# Side-chain substitutions in a minibinder against a Ferrovibrio metallopeptidase

The target was an M67 family metallopeptidase from Ferrovibrio, or possibly one domain of it. Its binding site consisted mainly of a helix and neighbouring loops.

Target sequence: MSALRLSRAQAAQLAQLGEAAWPREACALLVGDSNLRVTEIVPAANVSTDPEREFELDPAVHIATLRRLRENGGTNRIIGHWHSHPNGRDEPSAKDAAMVSDPGLVWLITAVHDGRALPLRAFQAVAAGAGFGFTPLAIRQD

Starting sequence of the 64-residue minibinder: MFKEKIQKDVDLEDVLSELKILSHETHKNINDGELRIIYKGINKDGEIVYVFKIDDYVYQLIRR

Structure prediction before any mutation:
């Protein structure tokens, strides 16, 4: 059974990013290996025109990351993204489902409630009728 | 979240011609300091596409 793996330091970093951005959504890329271990968190500006309710990860950061990973010659890839939910909901929204373009990627979410980050939740997109839904993905922290 | 398409040795104008271009903006690359243009457009399926060329590669980030 697959699980997303990340360190306690990485989880703390994401909590801090989510809390610092409140009441806006924060976002980051997840770089990792073929075993779903997060090897790097790449924070990015949320360039959405409505950042309290949606995120749009800065495409310049995304493209720069793709180039860097290619040029380094390693096997690590962008395995997903993280974003925060300042409304305290720890599951993907209908907007998140509508944004699915690559169902193989991890969606990692930090809900922020009353200024405090809640535990991470992870998901993968799955086909659901004509669109997509999400299934929980286990998290292993070390 | 973006679907990624990376193509080597393709003509940027051919890629852009398949999109309805909405805007473009210049970004400074933090690793080499070069200014690069990112195009934002919509493809035939109504998806938002960001297009960026670096060296011999054209990158597309595709989002609904």
């Amino acid at each position: 059974m697959s699980a997303l793996r990340l360190s306690r330091a990485q989880a703390a970093q994401l909590a801090q990013l989510g809390e610092a951005a409140w009441p806006r959504e924060a976002c980051a890329l997840l770089v990792g290996d073929s075993n779903l271990r997060v090897t790097e968190i790449v924070p990015a500006a949320n360039v959405s025109t409505d950042p309290e309710r949606e995120f749009e990860l800065d495409p310049a950061v995304h493209i720069a990351t793709l180039r860097r990973l290619r040029e380094n010659g390693g096997t690590n890839r962008i395995i997903g993204h993280w974003h925060s939910h300042p409304n305290g909901r720890d599951e993907p929204s209908a907007k998140d489902a509508a944004m699915v373009s690559d169902p193989g990627l991890v969606w990692l979410i930090t809900a922020v409630h009353d200024g405090r980050a809640l535990p991470l939740r992870a998901f993968q997109a799955v086909a659901a009728g004509a669109g997509f839904g999400f299934t929980p993905l286990a998290i292993r922290q070390d | 979240m973006f679907k990624e398409k990376i193509q080597k040795d393709v003509d940027l104008e051919d890629v852009l011609s398949e999109l309805k271009i909405l805007s473009h903006e210049t970004h400074k690359n933090i690793n080499d300091g070069e200014l690069r243009i990112i195009y934002k457009g919509i493809n035939k399926d109504g998806e938002i596409v960001y297009v960026f060329k670096i060296d011999d590669y054209v990158y597309q980030l595709i989002r609904r």

The target helix ran from Pro59 to Glu71, offering nonpolar surface at Pro59, Ala60, Ile63 and Leu66, an imidazole at His62, and positive charges at Arg67 and Arg70. Glu56 and Ser101 lay in target loops, and His81 in a strand.

Each round made substitutions in the template, meaning the best design up to that point. All structures and changes in binding described here were computed predictions, not laboratory measurements.

## Round 1: Tyr59Trp and Arg64Tyr

With Tyr59Trp and Arg64Tyr, the predicted affinity of the binder fell. In the template, Tyr59 on strand 5 lay against target Ile63, Leu66 and Arg67, while the backbone of the binder's terminal Arg64 hydrogen-bonded to target Ser101. The variant could not be placed reliably, so crowding by the larger indole ring was only one possible cause. The starting design remained the template.

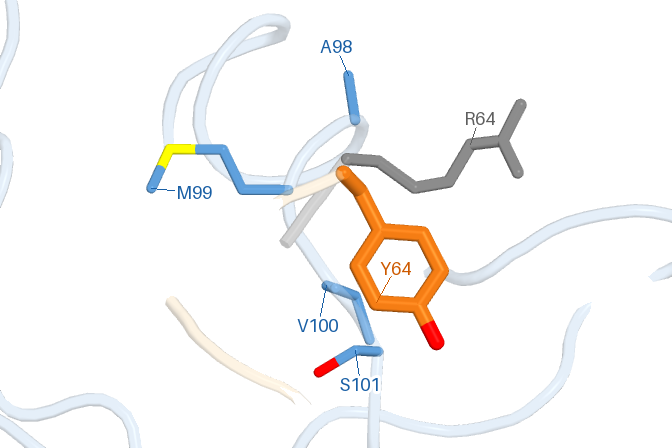
Arg64Tyr is shown with the old side chain in gray, the new one in orange, and target Ala98, Met99, Val100 and Ser101 in blue. Dashes in these pictures mark polar contacts in a single prediction; the text follows the consensus of the predictions, so the two can differ.

## Round 2: Phe52Ile and Asp55Gln

According to the structural model, Phe52Ile and Asp55Gln left binding essentially unaffected. On binder strand 4, isoleucine met target Ile63 as phenylalanine had, suggesting that a ring was unnecessary. Binder Asp55, in a loop, had formed a salt bridge with target Arg67 but sat near the like charge of target Glu71. Neutral glutamine hydrogen-bonded to that arginine instead, perhaps giving up attraction and repulsion in similar measure. Neither substitution was kept.

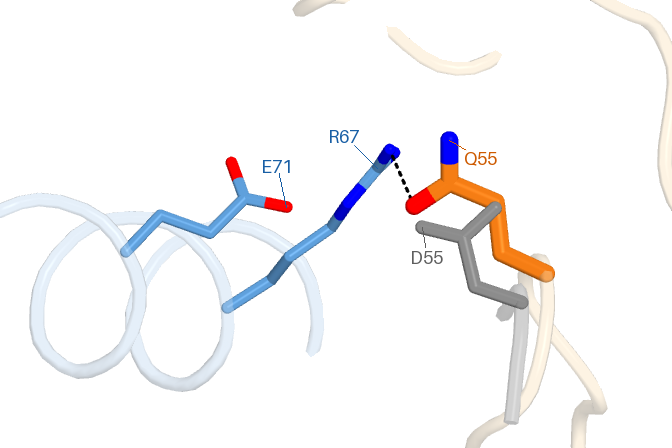
Asp55Gln is shown beside target Arg67 and Glu71.

## Round 3: Lys3Gln and Arg63Tyr

Lys3Gln and Arg63Tyr brought a predicted loss in complex formation. Binder Lys3, on strand 1, had rested against target Ser101, and binder Arg63, on strand 5, had formed a salt bridge with target Glu56. Tyrosine cannot supply that charge pairing, a plausible cause, although the variant's position was too uncertain to inspect. The template stood.

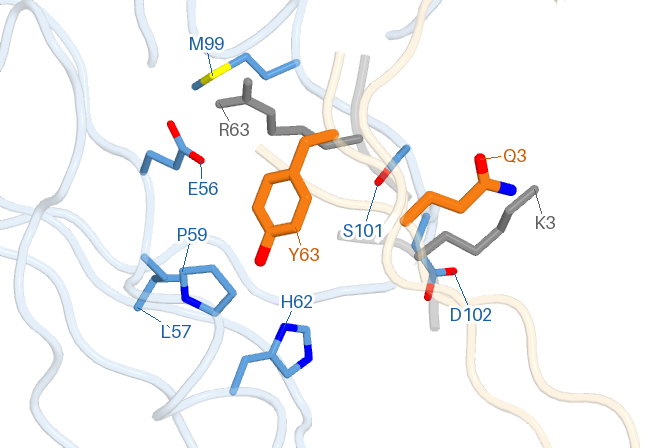
Arg63Tyr and Lys3Gln appear among target residues including Glu56, Pro59 and Ser101.

## Round 4: Met1Gln and Ile62Thr

Once the binder took on Met1Gln and Ile62Thr, its engagement with the target was expected to be impaired. Binder Met1 had contacted target His81 and hydrogen-bonded through its backbone to target Ser101, which binder Ile62 on strand 5 only grazed. Both replacements were more polar and may have weakened packing, but no dependable arrangement emerged to show this. Both were discarded.

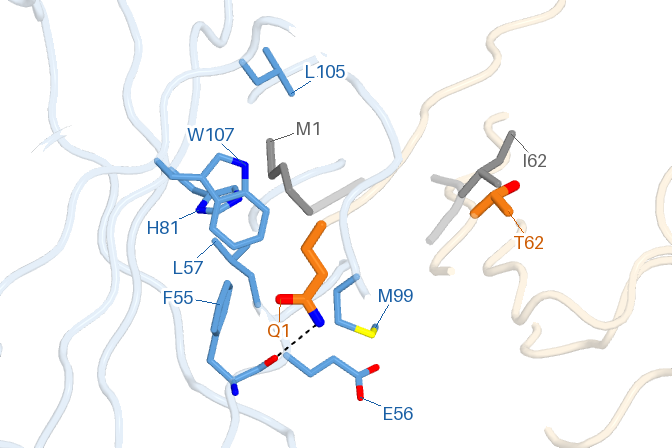
Met1Gln and Ile62Thr are drawn with target residues including Phe55, His81 and Met99.

## Round 5: Asp32Phe and Arg64Tyr

Asp32Phe and Arg64Tyr rendered the binder less potent in predicted binding. Phenylalanine removed the charge with which binder loop residue Asp32 had paired with target Arg67, and the new contacts were unresolved. Arg64Tyr had also featured in the loss of round 1, so the terminal change near target Ser101 was equally suspect. The template was unchanged.

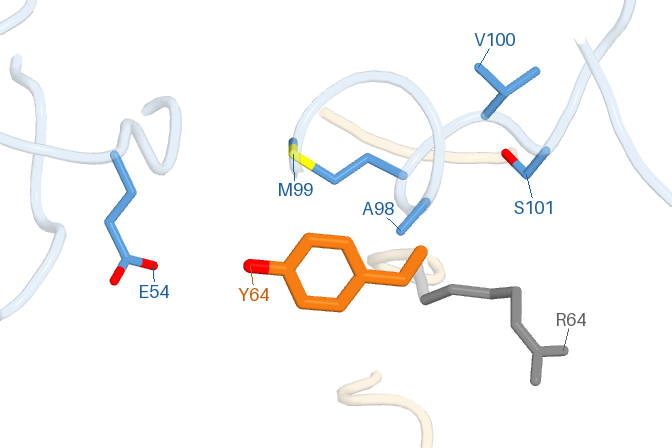
Arg64Tyr is shown with target Glu54 and Ala98 through Ser101.

## Round 6: Glu13Lys and Tyr57Glu

For Glu13Lys and Tyr57Glu, computed binding moved in neither direction appreciably. Position 13, on the binder's helix, had no stable target contact before or after. On binder strand 5, Glu57 replaced tyrosine's packing against target Arg70 with a salt bridge.

The binder also shifted: its Ile38 reached target Ile63, while its Met1 lost the backbone hydrogen bond to target Ser101. Such gains and losses may have cancelled, and the pair was not adopted.

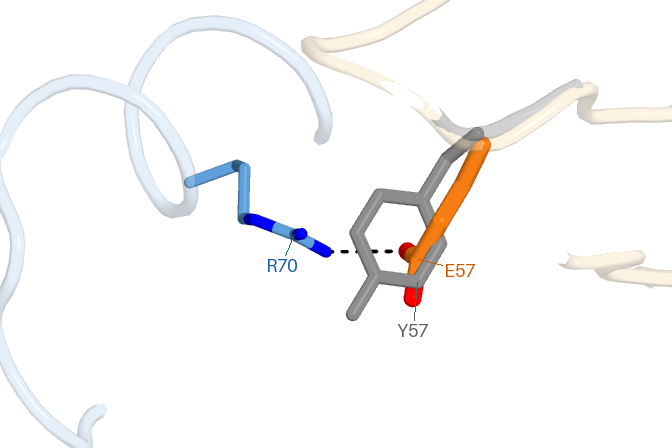
Tyr57Glu is shown near target Arg70, with the old binder laid onto the new pose.

## Round 7: Glu4Ile and Phe52Tyr

With Glu4Ile and Phe52Tyr, predicted affinity fell sharply. Binder Glu4, on strand 1, had hydrogen-bonded to target His62 and lain against both it and target Leu66. An isoleucine side chain cannot form that bond, and tyrosine added a hydroxyl to the ring that had faced nonpolar target Ile63. Either could have mattered, and the variant had no trustworthy pose. Neither was retained.

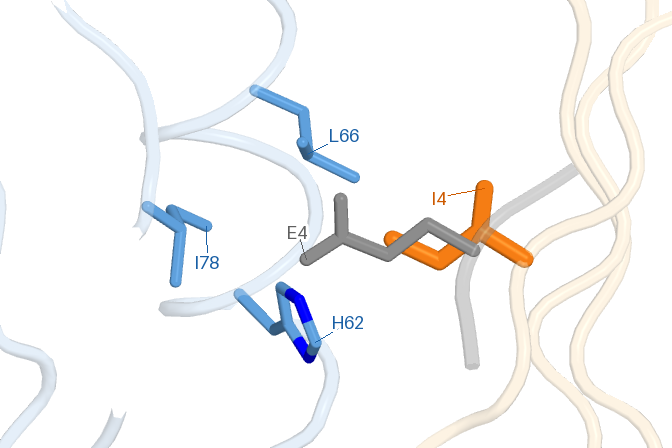
Glu4Ile appears beside target His62, Leu66 and Ile78.

## Round 8: Phe2Tyr and Glu4Ile

According to the model, Phe2Tyr and Glu4Ile decreased binding. Both original residues, Phe2 in the binder's N-terminal loop and Glu4 just beyond it, had contacted target His62. The new contacts could not be established, but another loss involving Glu4Ile added suspicion that the carboxylate's hydrogen bond mattered. The starting design was still the template.

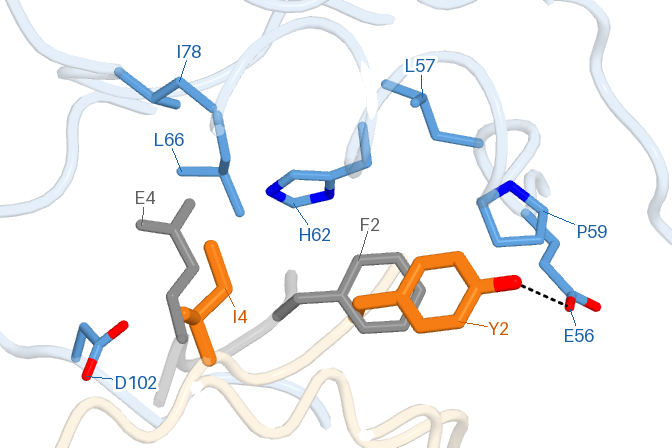
Phe2Tyr and Glu4Ile are shown with target residues including Glu56, Leu57, His62 and Leu66.

## Round 9: Phe2Tyr and Ile38Leu

Phe2Tyr and Ile38Leu brought a large predicted gain in complex formation. Binder Tyr2 kept the contact with target His62, added packing against target Leu57, and hydrogen-bonded to that residue's backbone and to target Glu56. Nearby, binder Met1 gained a backbone hydrogen bond to target His81. On binder strand 3, Ile38 had rested on target Ala60, whereas Leu38 only brushed that area.

Tyrosine's hydroxyl, reaching polar partners from an already packed ring, was the likelier contributor, though it was never tested alone. Glu4Ile may have masked its benefit in round 8. This variant became the template.

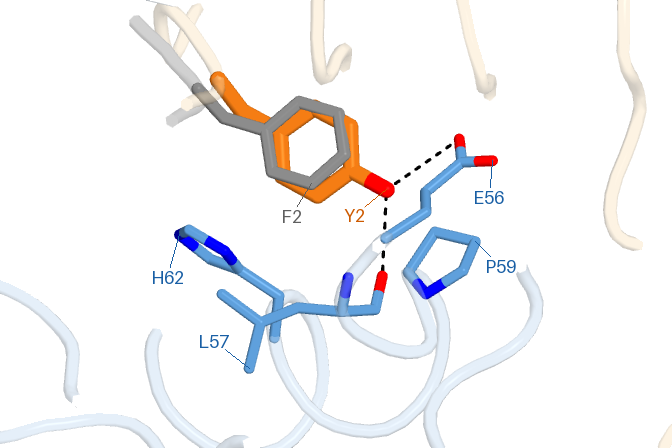
Phe2Tyr is drawn with target Glu56, Leu57, Pro59 and His62.

## Round 10: Lys3Glu and Glu4Pro

When the binder took on Lys3Glu and Glu4Pro, its modelled engagement was severely impaired. Binder Glu3 scarcely reached target Ser101, and binder Pro4 lost the hydrogen bond to target His62 and most of the contact with target Leu66. Proline lacks a backbone NH and may have distorted strand 1, since binder Met1 and Ile6 also lost contacts. The round 9 template was retained.

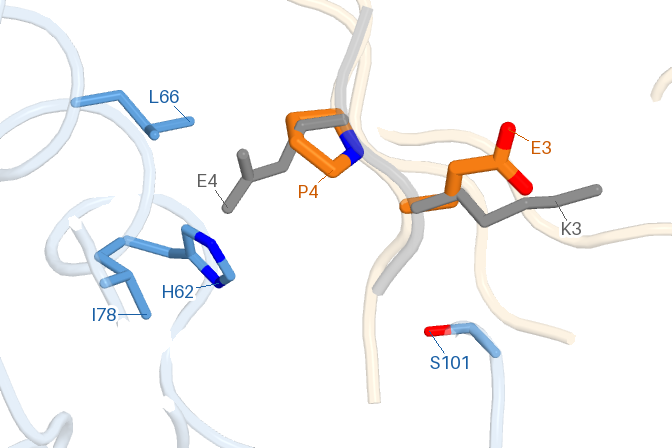
Glu4Pro and Lys3Glu appear with target His62, Leu66, Ile78 and Ser101.

## Round 11: Glu4Tyr and Tyr57Ile

Glu4Tyr and Tyr57Ile rendered the binder far less potent in predicted binding. A bulky ring replaced the acid facing target His62, and a shorter, branched side chain replaced the ring against target Arg70. No reliable pose was obtained. Position 57 had tolerated a change in round 6, which pointed tentatively to position 4. Both substitutions were dropped.

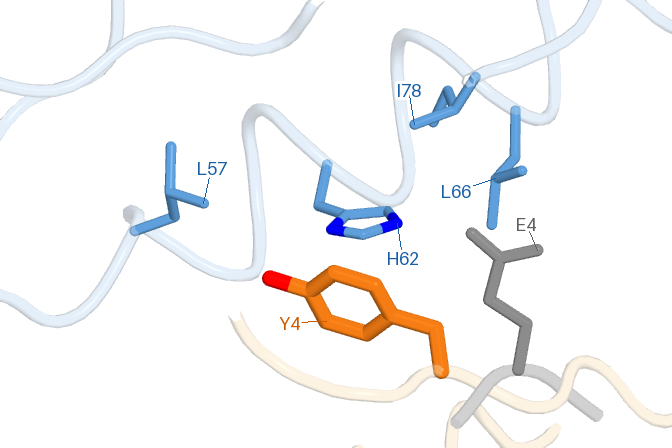
Glu4Tyr is shown near target Leu57, His62, Leu66 and Ile78, with the variant laid onto the earlier design's pose.

## Round 12: His27Val and Phe52Ala

For His27Val and Phe52Ala, the direction of computed binding was upward. Their own contacts did not explain this: on binder strand 2, Val27 lost histidine's faint contact with target Ala60, and binder Ala52 only skimmed target Ile63.

Elsewhere, binder Ile30 met target Ala60 and binder Asn31 hydrogen-bonded to target Arg67. That arginine lost its salt bridge to binder Asp55 but was no longer close to the like charge of binder Arg36. Smaller side chains perhaps let the surfaces settle differently. Both substitutions entered the template.

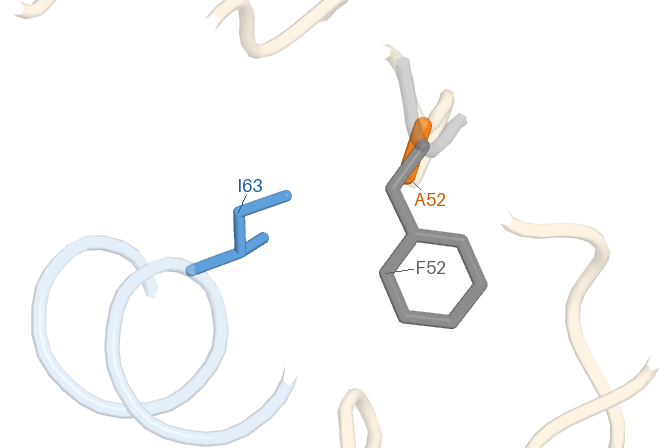
Phe52Ala is shown beside target Ile63.

## Round 13: Lys3Leu and Leu61Val

With Lys3Leu and Leu61Val, predicted affinity declined. Binder Leu61, on strand 5, had spanned target Pro59, His62 and Ile63, but the shorter valine no longer reached the proline. Binder position 3 exchanged target Ser101 for Asp102, and binder Met1 lost its backbone hydrogen bond to target His81 along with nearby packing. Either substitution could have loosened this region, and neither was kept.

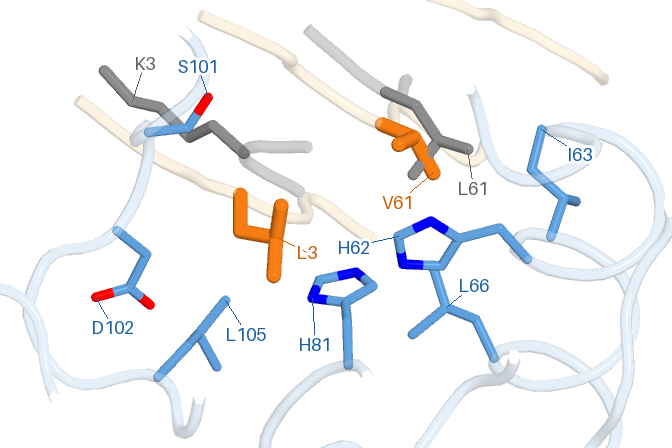
Leu61Val and Lys3Leu are drawn with target residues including His62, Ile63, Ser101 and Asp102.

## Round 14: Glu4Asp and Asn29Asp

According to the structural model, Glu4Asp and Asn29Asp increased binding. Although shorter, binder Asp4 preserved the carboxylate, the hydrogen bond to target His62 and the contact with target Leu66. On binder strand 2, Asn29 had only grazed the target helix, whereas Asp29 lay against target Ala64 and formed a salt bridge with target Arg67, which binder Asn31 released. The new charge pair was a plausible source of the gain, though the two effects were not separated. Both substitutions were carried forward.

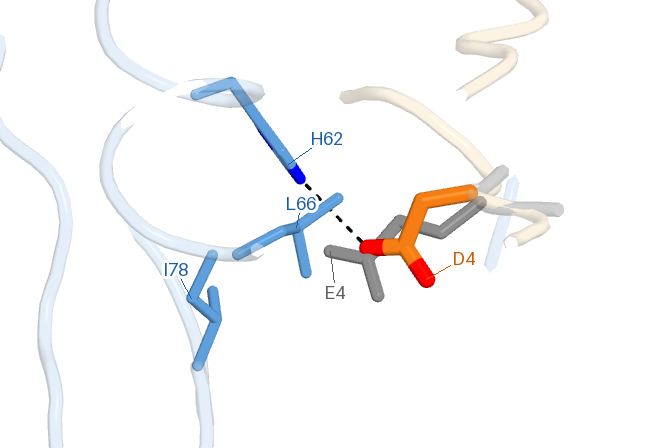
Glu4Asp appears with target His62, Leu66 and Ile78.

## Round 15: Ile54Leu and Leu61Gly

Ile54Leu and Leu61Gly brought a large predicted loss in complex formation. On binder strand 4, Leu54 contacted target Arg67 as isoleucine had. Glycine, lacking a side chain, gave up target Pro59 and hardly reached His62 and Ile63, while binder Met1 again lost contacts. A gap in the nonpolar packing was the likelier cause. The round 14 template stood.

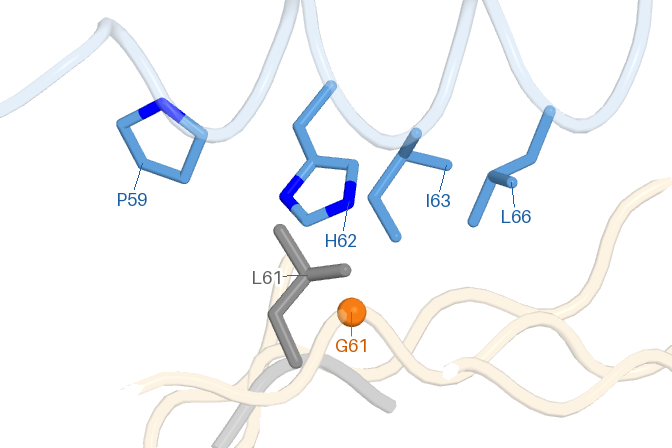
Leu61Gly is shown with target Pro59, His62, Ile63 and Leu66.

## Round 16: Tyr57Glu and Leu61Phe

Once the binder took on Tyr57Glu and Leu61Phe, its engagement was expected to be greatly impaired. Locally, little seemed amiss: binder Glu57 formed a salt bridge with target Arg70, and binder Phe61 kept leucine's partners while adding target Leu66. However, binder Met1 lost its packing against target Phe55 and Glu56 and its backbone hydrogen bond to target His81. Since Tyr57Glu had been tolerated in an earlier template, the larger ring may have displaced the binder's N-terminus. The pair was rejected.

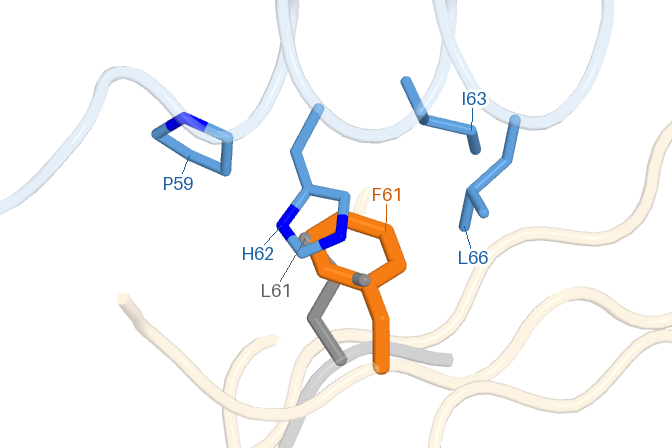
Leu61Phe is shown with target Pro59, His62, Ile63 and Leu66.

## What the target wants from a binder

The best design was that of round 14, carrying Phe2Tyr, Glu4Asp, His27Val, Asn29Asp, Ile38Leu and Phe52Ala. Its predicted binding was far better than that of the start, and its interface was modelled with confidence.

Final sequence: MYKDKIQKDVDLEDVLSELKILSHETVKDINDGELRILYKGINKDGEIVYVAKIDDYVYQLIRR

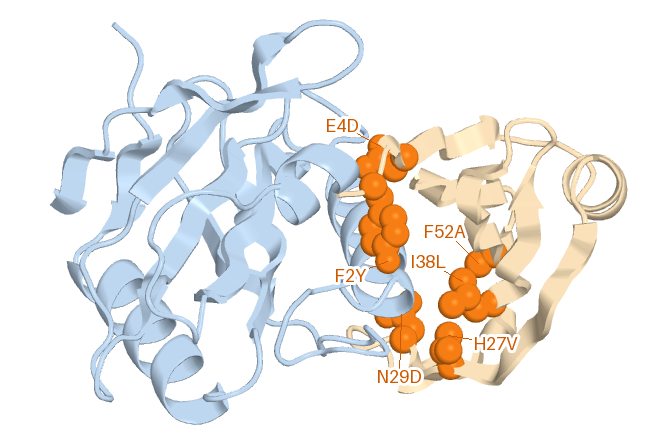
The whole final complex is shown with the target in pale blue, the binder in pale orange, and side chains that differ from the start as orange spheres.

Because substitutions came in pairs, preferences at single positions remained inferences. The predictions favored a closely fitted binder N-terminus: Met1 against target Phe55, Glu56 and Met99, tyrosine at position 2 bonding to target Glu56 and Leu57, and an acid at position 4 facing target His62.

Along the target helix, they favored leucine at binder position 61, accompanied by binder Tyr59 over target Ile63 and Leu66, while small side chains sufficed at binder positions 27 and 52. Complementary charges bordered this packing, with binder Asp29 and Asp32 meeting target Arg67, and binder Arg63 meeting target Glu56.

The changes to avoid, by these predictions, were chiefly removing the carboxylate at binder position 4 and shrinking or enlarging binder Leu61. On weaker evidence, they also favored leaving binder Met1, Lys3, Asp32, Tyr59, Arg63 and Arg64 in place.